Mutating a nanobody against holo-[acyl-carrier-protein] synthase

Our starting design is a nanobody of 115 residues, and it has no reliably predicted way of sitting on its target, the holo-[acyl-carrier-protein] synthase of Geotalea daltonii. Every structure and effect on binding here is a computed estimate, presumably reasonable but never measured.

The target's sequence: MIYGTGVDIVDISRFQRFVSENNTSLLQRVFTPRELEYCSGKKHSAQHFALRFAAKEAFLKALGTGLRGGVSWQHMEIVNDRLGKPEMLLTGKAGELFAEAGLQKIFLSLSHDGNMAVAMLVLEK

The starting binder's sequence: QLQLVESGGGLVQAGGSMRLSCAASRNVDFKYMGWHRQAPGKQRELVAKIIDDGINYADSVKGRFTISRDNTKNTVYLQMNSLKVEDTAVYYCAAFSSRYSTYYWGQGTQVTVSS

Modelled complex:
């Protein structure tokens, strides 16, 4: 049973500025150390950051809580499987809320076109 | 249905050691296995995790706790040394299967550290 859905669209140029200006404070607040290492090593780092940010926003919309109640950006981590498919790993308060809601499955899809990144996410019981 | 079963919790004196185990009931290639804890009146927090071969610890346990996994037994371990009263919590095992896009949580095991 679908519990919720979320979609978010992000302007990649926003993250181009953060990367070009070396704004590590903002990036470290939003992204885990693993995500920082992965994205910073990519040729199109701003695109990878924007896609991950969109994924986290999509999760918050699908769950319906926002960052309230102790949920942090660091509780969400996007990783890739062996075939490059993006997946979201949950820890901390985000993981707690997911478990308490009786949720089992997270489906995530990412895409970009032009200067826009989009993430779509479905939560399933 | 796949289940995660924690074991090894209990009562221990401060400064002591304890090892938690979490065994999966089926052989599944987990992308993620880890430990969380929840103290009374507090939010559930990450303790340690393994993603592929990468290991991360919460700052509060670095140098004292060691996470490891045995892929042949589908088991993840948490070795806890130099235990403190503030380590008292229910410890939860968690895992994620990429194949099924599914999270699994154990029922938790109580760890109580007495002064």
């Amino acid at each position: 049973m679908i519990y919720g859905t979320g979609v978010d669209i992000v302007d990649i140029s926003r993250f181009q500025r953060f990367v070009s200006e070396n704004n590590t404070s903002l990036l470290q607040r939003v992204f885990t150390p693993r995500e920082l290492e992965y994205c910073s090593g990519k040729k199109h780092s701003a695109q990878h950051f924007a896609l991950r940010f969109a994924a986290k926003e999509a999760f918050l919309k699908a769950l319906g809580t926002g960052l309230r109640g102790g949920v942090s950006w660091q509780h969400m981590e996007i990783v890739n499987d062996r075939l490059g498919k993006p997946e979201m790993l949950l820890t901390g308060k985000a993981g707690e809320l997911f478990a308490e809601a009786g949720l089992q499955k997270i489906f995530l899809s990412l895409s970009h076109d032009g200067n826009m990144a989009v993430a779509m996410l479905v939560l399933e019981k | 249905q796949l289940q995660l079963v924690e074991s090894g919790g209990g009562l221990v004196q401060a400064g002591g050691s304890m090892r938690l185990s979490c065994a999966a009931s089926r052989n599944v290639d987990f992308k993620y296995m880890g430990w969380h804890r929840q103290a009374p009146g507090k939010q559930r927090e990450l303790v340690a995790k393994i993603i592929d071969d990468g290991i991360n610890y919460a700052d509060s346990v670095k140098g004292r706790f060691t996470i490891s996994r045995d892929n042949t037994k589908n088991t993840v371990y948490l070795q806890m040394n130099s235990l403190k009263v503030e380590d008292t919590a229910v410890y939860y095992c968690a895992a994620f299967s990429s194949r099924y896009s599914t999270y699994y949580w154990g029922q938790g095991t109580q760890v109580t550290v007495s002064s």

Residues are numbered sequentially along each chain, with no antibody numbering scheme. All mutations are in the binder's three variable loops, CDR1, CDR2 and CDR3, and each variant is made from the running best, initially the starting design.

Were the binder to carry Gly54Ser/Ser101Pro, how would it fare against the target? Likely worse than the starting design. Serine restricts a flexible point in CDR2, while proline stiffens CDR3 and removes a backbone hydrogen-bond donor. Neither design can be placed with confidence, so contacts cannot explain the loss.

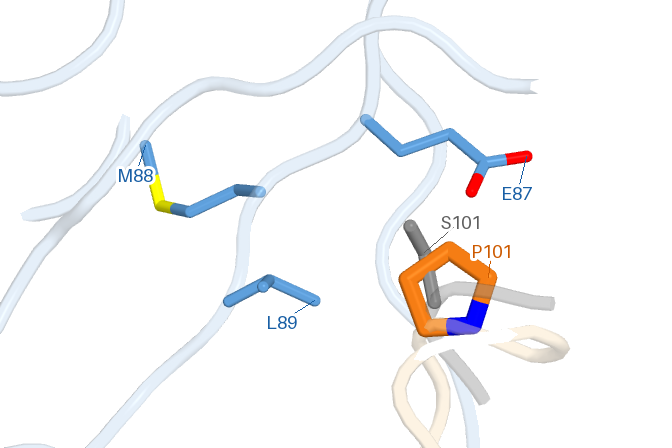
Ser101Pro near the target's Glu87, Met88 and Leu89, with the old binder laid onto the new pose, the old side chain gray, the new one orange and target residues blue. Throughout, dashed lines are the polar contacts of just the one model drawn; a bond that most other predictions lack is treated as absent in the text.

Gain, loss or no change from Lys31Tyr? A predicted loss. A flexible, positive side chain in CDR1 becomes a neutral aromatic one, but the binder's placement stays uncertain and offers no explanation.

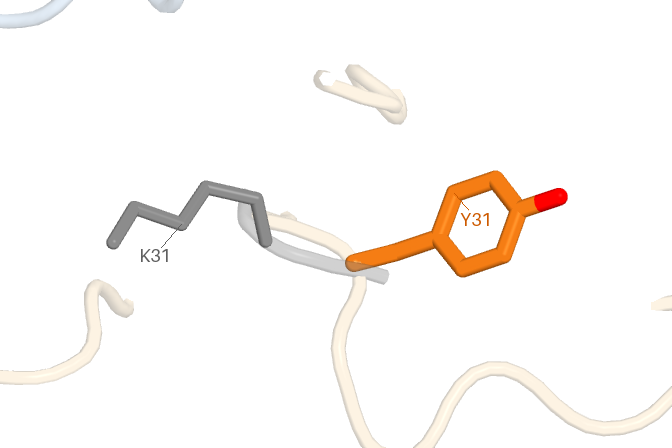
Lys31Tyr, with the old binder laid onto the new pose and no target residue near enough to draw.

Would you estimate that Thr102Tyr/Tyr103Asp improves, impairs or maintains binding? It is predicted to impair it. The pair moves an aromatic ring one place along CDR3 and leaves a negative charge where it was. Again there is no dependable interface to inspect.

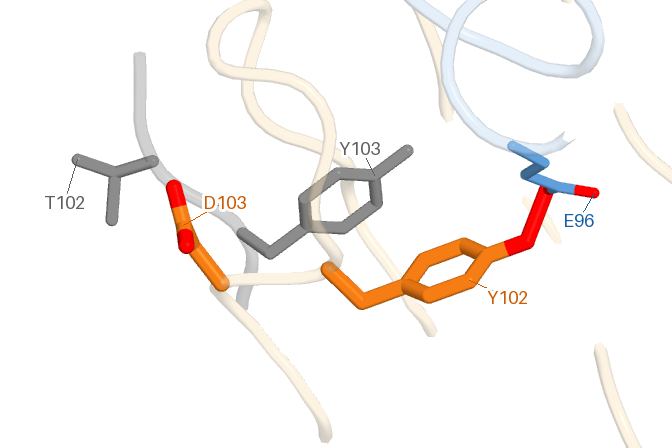
Thr102Tyr/Tyr103Asp near the target's Glu96, with the old binder laid onto the new pose.

How would a binder with Tyr103Leu compare with the running best? Likely worse. Leucine keeps this CDR3 position hydrophobic but gives up the ring and hydroxyl. Without a settled pose we cannot say which matters, and the starting design stays.

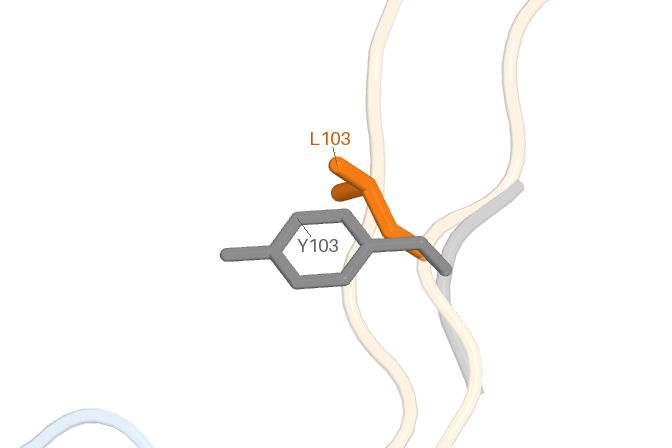
Tyr103Leu, with the old binder laid onto the new pose and no target residue within drawing range.

Is Tyr32Phe/Ile51Val a gain, a loss or neither? A predicted gain, and the variant becomes the running best. The binder now takes a definite position. Phe32 in CDR1 rests against the target's Leu89, and Val51 in CDR2 touches both that leucine and the target's Arg34. Each mutation trims a side chain, one by a hydroxyl and the other by a carbon, which may allow a closer fit around the hydrophobic leucine. Because they arrive together, neither gets the credit alone.

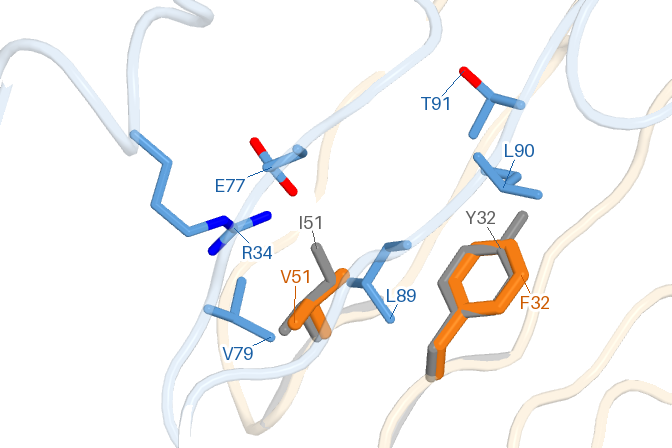
Tyr32Phe/Ile51Val with the target's Arg34, Glu77, Val79, Leu89, Leu90 and Thr91.

Should Ser101Asn/Tyr103Trp improve, impair or maintain binding? The prediction is that it impairs it severely. In the running best, CDR3 lies along a target strand, with Ser101 against the target's Phe107. The binder's Tyr103 hydrogen-bonds to the target backbone at Met88, Leu89 and Leu90, nestles among Leu89, Leu90, Phe98 and Ile106, and pairs backbone to backbone with Gln104. The variant has no reliable pose. Enlarging both side chains may be too much for this version of the interface, but we cannot blame either separately.

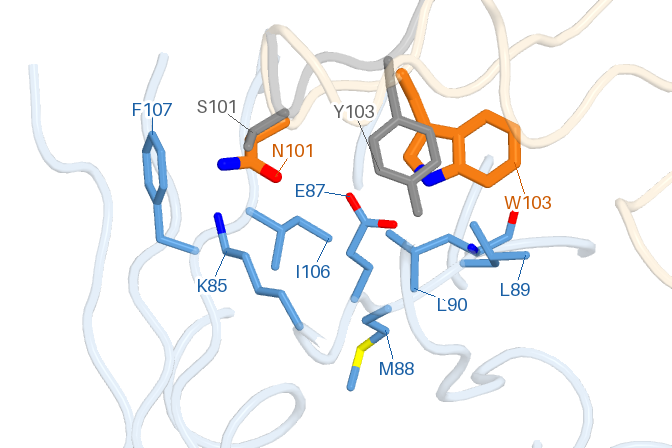
Ser101Asn/Tyr103Trp laid onto the earlier design's pose, with target residues including Met88, Leu89, Leu90, Ile106 and Phe107.

Suppose the binder carries Asn56Asp: how does it fare? Likely better, and the mutation is kept. Asn56 in CDR2 hydrogen-bonds to Arg34, on a target helix. Aspartate has nearly the same shape but a negative charge, and turns that contact into a salt bridge. The attraction apparently outweighs the cost of sitting near the target's similarly charged Glu77.

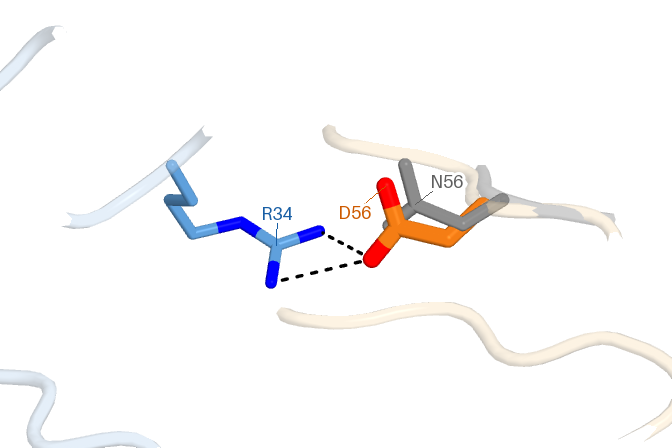
Asn56Asp beside the target's Arg34.

Gain, loss or no change from Asp56Trp? A large predicted loss. The salt bridge to the target's Arg34 disappears, and tryptophan finds no lasting contact in exchange. A bulky, neutral ring seems a poor substitute for a small polar group here.

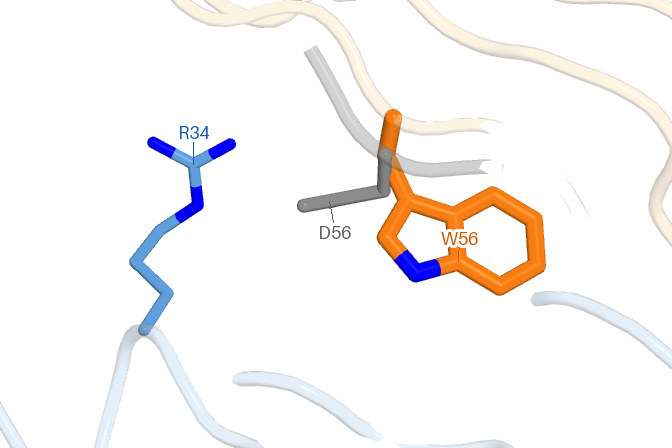
Asp56Trp beside the target's Arg34.

Does Ser101Asn alone improve, impair or maintain binding? It is expected to improve it, and it joins the running best. Ser101 touches the target's Phe107 and makes a backbone-to-backbone hydrogen bond with Ile106. Asn101 instead bonds to that isoleucine's backbone through its side chain, an amide plausibly suited to the exposed edge of a strand. Elsewhere, the binder's framework residue Gln43 gains a hydrogen bond to the target backbone at Gly70.

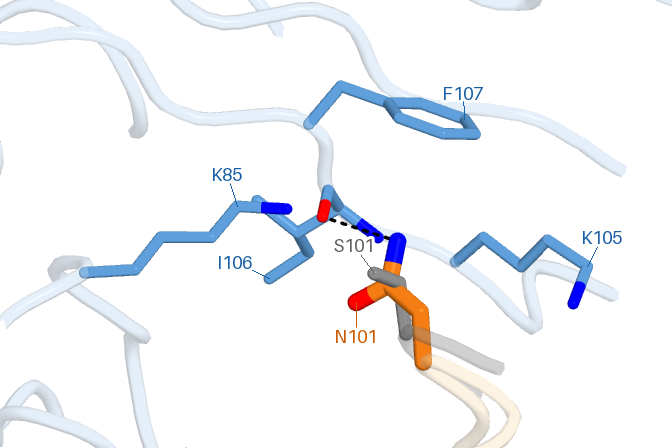
Ser101Asn with the target's Lys85, Lys105, Ile106 and Phe107.

Were the binder to carry Thr102Ile/Tyr103Asn, where would it stand? Likely far below the running best. Thr102 hydrogen-bonds to the target's Lys105, which an isoleucine side chain cannot do. Tyr103 lies against the target's Phe98 and Ile106 and reaches the backbone of Met88, and asparagine is probably too short and polar to fill that space. The pose becomes uncertain, and either mutation could be responsible.

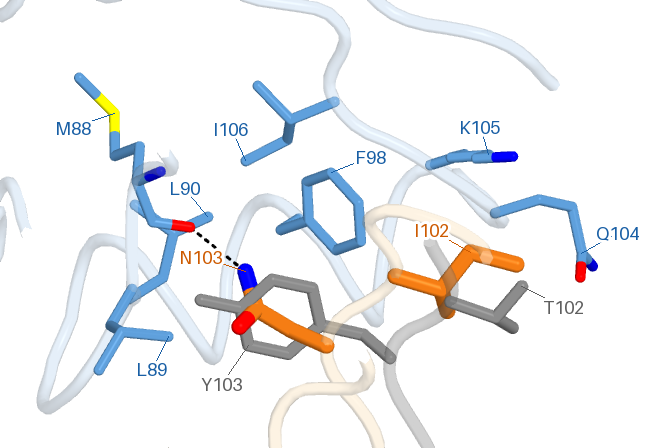
Thr102Ile/Tyr103Asn with target residues including Met88, Phe98, Gln104, Lys105 and Ile106.

Do we gain, lose or stay level with Gly54Asp/Tyr103Trp? A gain is predicted, and both mutations are carried forward. Gly54 only grazes the target's Arg34, whereas Asp54 forms a salt bridge with it alongside Asp56. Trp103 gives up tyrosine's hydrogen bond to the target's Met88 and its contact with Ile106, but spreads over Leu89, Leu90, Phe98 and Gln104 and keeps the backbone pairing with Gln104.

The rest of the interface adjusts too. The binder's Phe32 and Thr102 now touch the target's Thr91 and Gln104, respectively, while its Gln43 loses the bond to the target's Gly70 and its Lys49 loses a salt bridge to the target's Glu77. We cannot divide the credit. Notice, though, that Asn101 and Trp103, which fared so badly together earlier, now coexist, suggesting that their effect depends on the surrounding design.

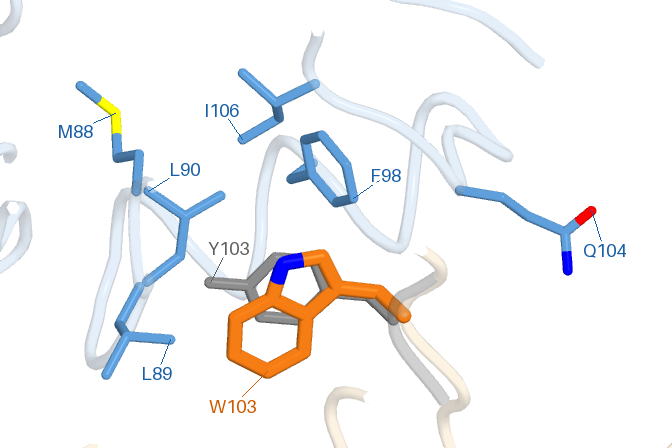
Tyr103Trp with the target's Met88, Leu89, Leu90, Phe98, Gln104 and Ile106.

Would you expect Tyr100Glu to improve, impair or maintain binding? It is predicted to maintain it, so the running best keeps Tyr100. Either residue at this CDR3 position hydrogen-bonds to the target's Lys105 through its own backbone, which may be why the side chain matters little. The binder's Gln43 shifts its bond from the target's Gly69 to Gly70, and its Trp103 adds a backbone bond to the target's Gln104, with no clear net benefit.

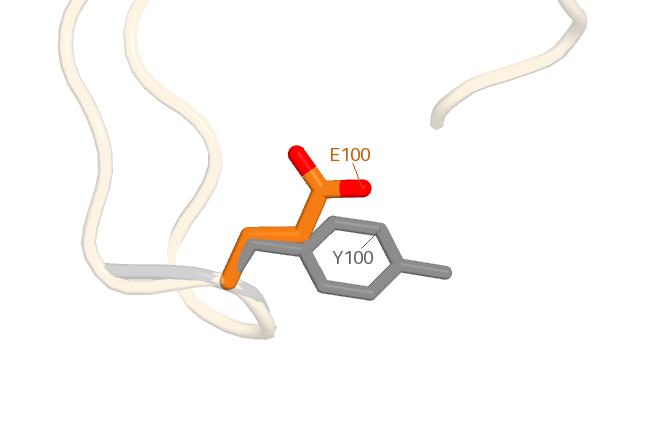
Tyr100Glu, with no target residue close enough to draw.

How would the binder fare with Asp56Thr? Likely on par with the running best, which keeps Asp56. Threonine loses the salt bridge and only brushes the target's Arg34, so you might have expected a penalty. Perhaps the binder's Asp54 now engages the arginine well enough for a small polar residue to suffice at position 56.

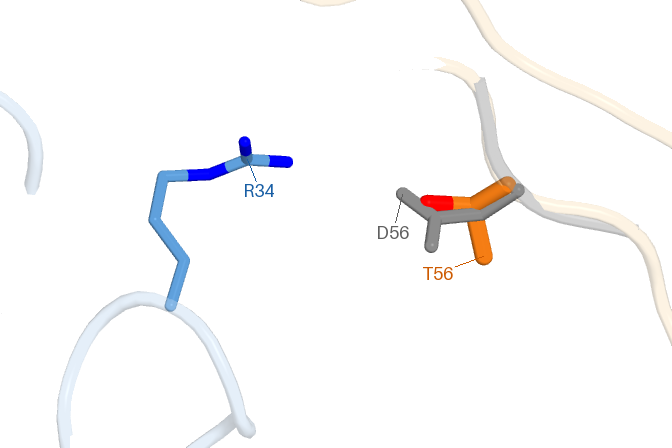
Asp56Thr beside the target's Arg34.

Gain, loss or no change from Asp56Leu? A predicted loss. Leucine gives up the same salt bridge and makes no consistent target contact, and the binder's Gln43 loses its bond to the target backbone at Gly69. Since threonine is tolerated, charge alone cannot explain this. A larger, nonpolar side chain probably suits these charged surroundings poorly.

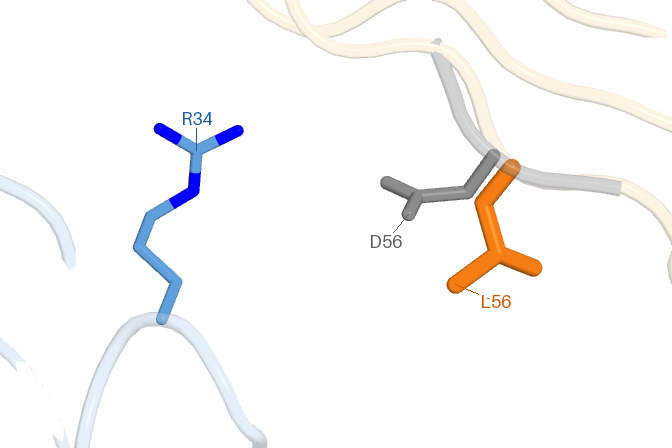
Asp56Leu beside the target's Arg34.

Will Val51Asp improve, impair or maintain binding? It is expected to impair it greatly. Val51 sits against the target's Arg34 and Leu89, and with aspartate there the binder can no longer be placed reliably. Another acid near the arginine may sound attractive, but this one would probably bury its charge against the leucine.

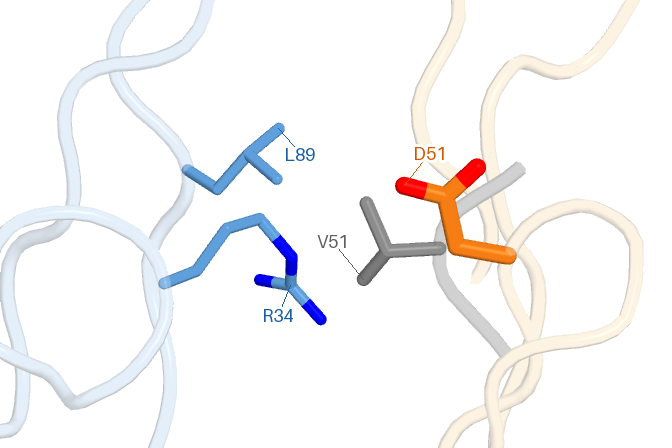
Val51Asp laid onto the earlier design's pose, with the target's Arg34 and Leu89.

With Val51Trp/Asp56Glu, how would the binder compare with the running best? Likely far worse. No dependable pose remains to support either the packing of Val51 or the salt bridge of Asp56. Tryptophan may crowd the space by the target's Leu89, and glutamate, though still negative, may reach too far for its Arg34. Neither mutation is tested alone.

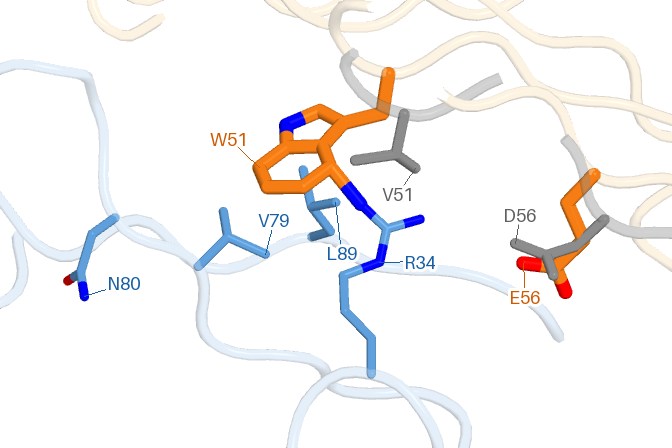
Val51Trp/Asp56Glu with the target's Arg34, Val79, Asn80 and Leu89.

Does Asn101Trp/Trp103Leu bring a gain, a loss or no change? A large predicted loss, with the binder's placement again in doubt. Position 101 loses the amide that bonds to the target backbone at Ile106, and position 103 loses the broad ring that covers the target's Leu89, Leu90 and Phe98. Either change could unseat CDR3.

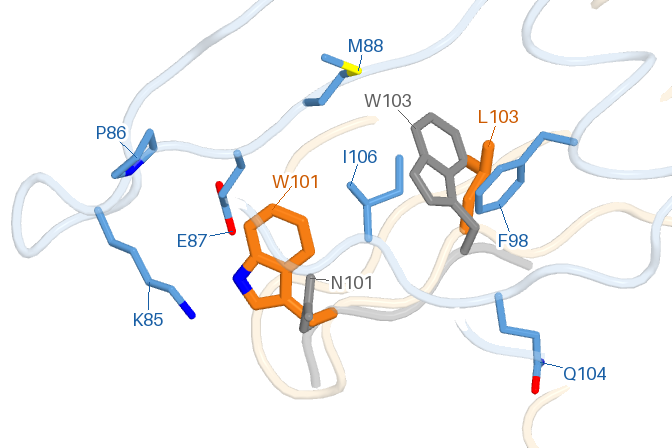
Asn101Trp/Trp103Leu laid onto the earlier design's pose, with target residues including Glu87, Met88, Phe98, Gln104 and Ile106.

The best design overall therefore carries Tyr32Phe/Ile51Val/Gly54Asp/Asn56Asp/Ser101Asn/Tyr103Trp. It is predicted to fare far better than the start, and its interface is modelled with confidence.

Its sequence: QLQLVESGGGLVQAGGSMRLSCAASRNVDFKFMGWHRQAPGKQRELVAKIVDDDIDYADSVKGRFTISRDNTKNTVYLQMNSLKVEDTAVYYCAAFSSRYNTWYWGQGTQVTVSS

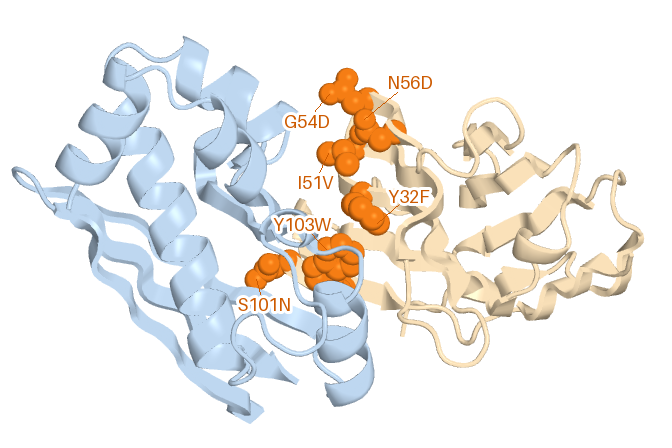
The whole final complex, with the target pale blue, the binder pale orange and the side chains that differ from the start as orange spheres.

So what does this target want from a binder? The predictions favor hydrophobic cover around its Leu89, supplied by the binder's Phe32, a compact Val51 and the unchanged Phe96. They favor a large aromatic residue at binder position 103, tyrosine or, in a suitable background, tryptophan, against the target's Phe98. Next to it, CDR3 hydrogen-bonds along the target strand from Gln104 to Ile106, using its own backbone and the modest polar side chains of Asn101 and Thr102, while position 100 accepts either tyrosine or glutamate. Framework contacts, such as the binder's His36 and Leu46 on the target's Thr91 and its Gln38 on the target's Glu96, complete the modelled interface but are untested by mutation.

Around the target's Arg34, the predictions favor short acidic side chains at binder positions 54 and 56, with threonine acceptable at 56 once Asp54 is present. They argue against large hydrophobic residues at 56 and a negative charge at 51. Less certainly, since the evidence comes mostly from paired mutations, they also argue against great bulk at 51 or 101 and against giving up the aromatic ring at 103.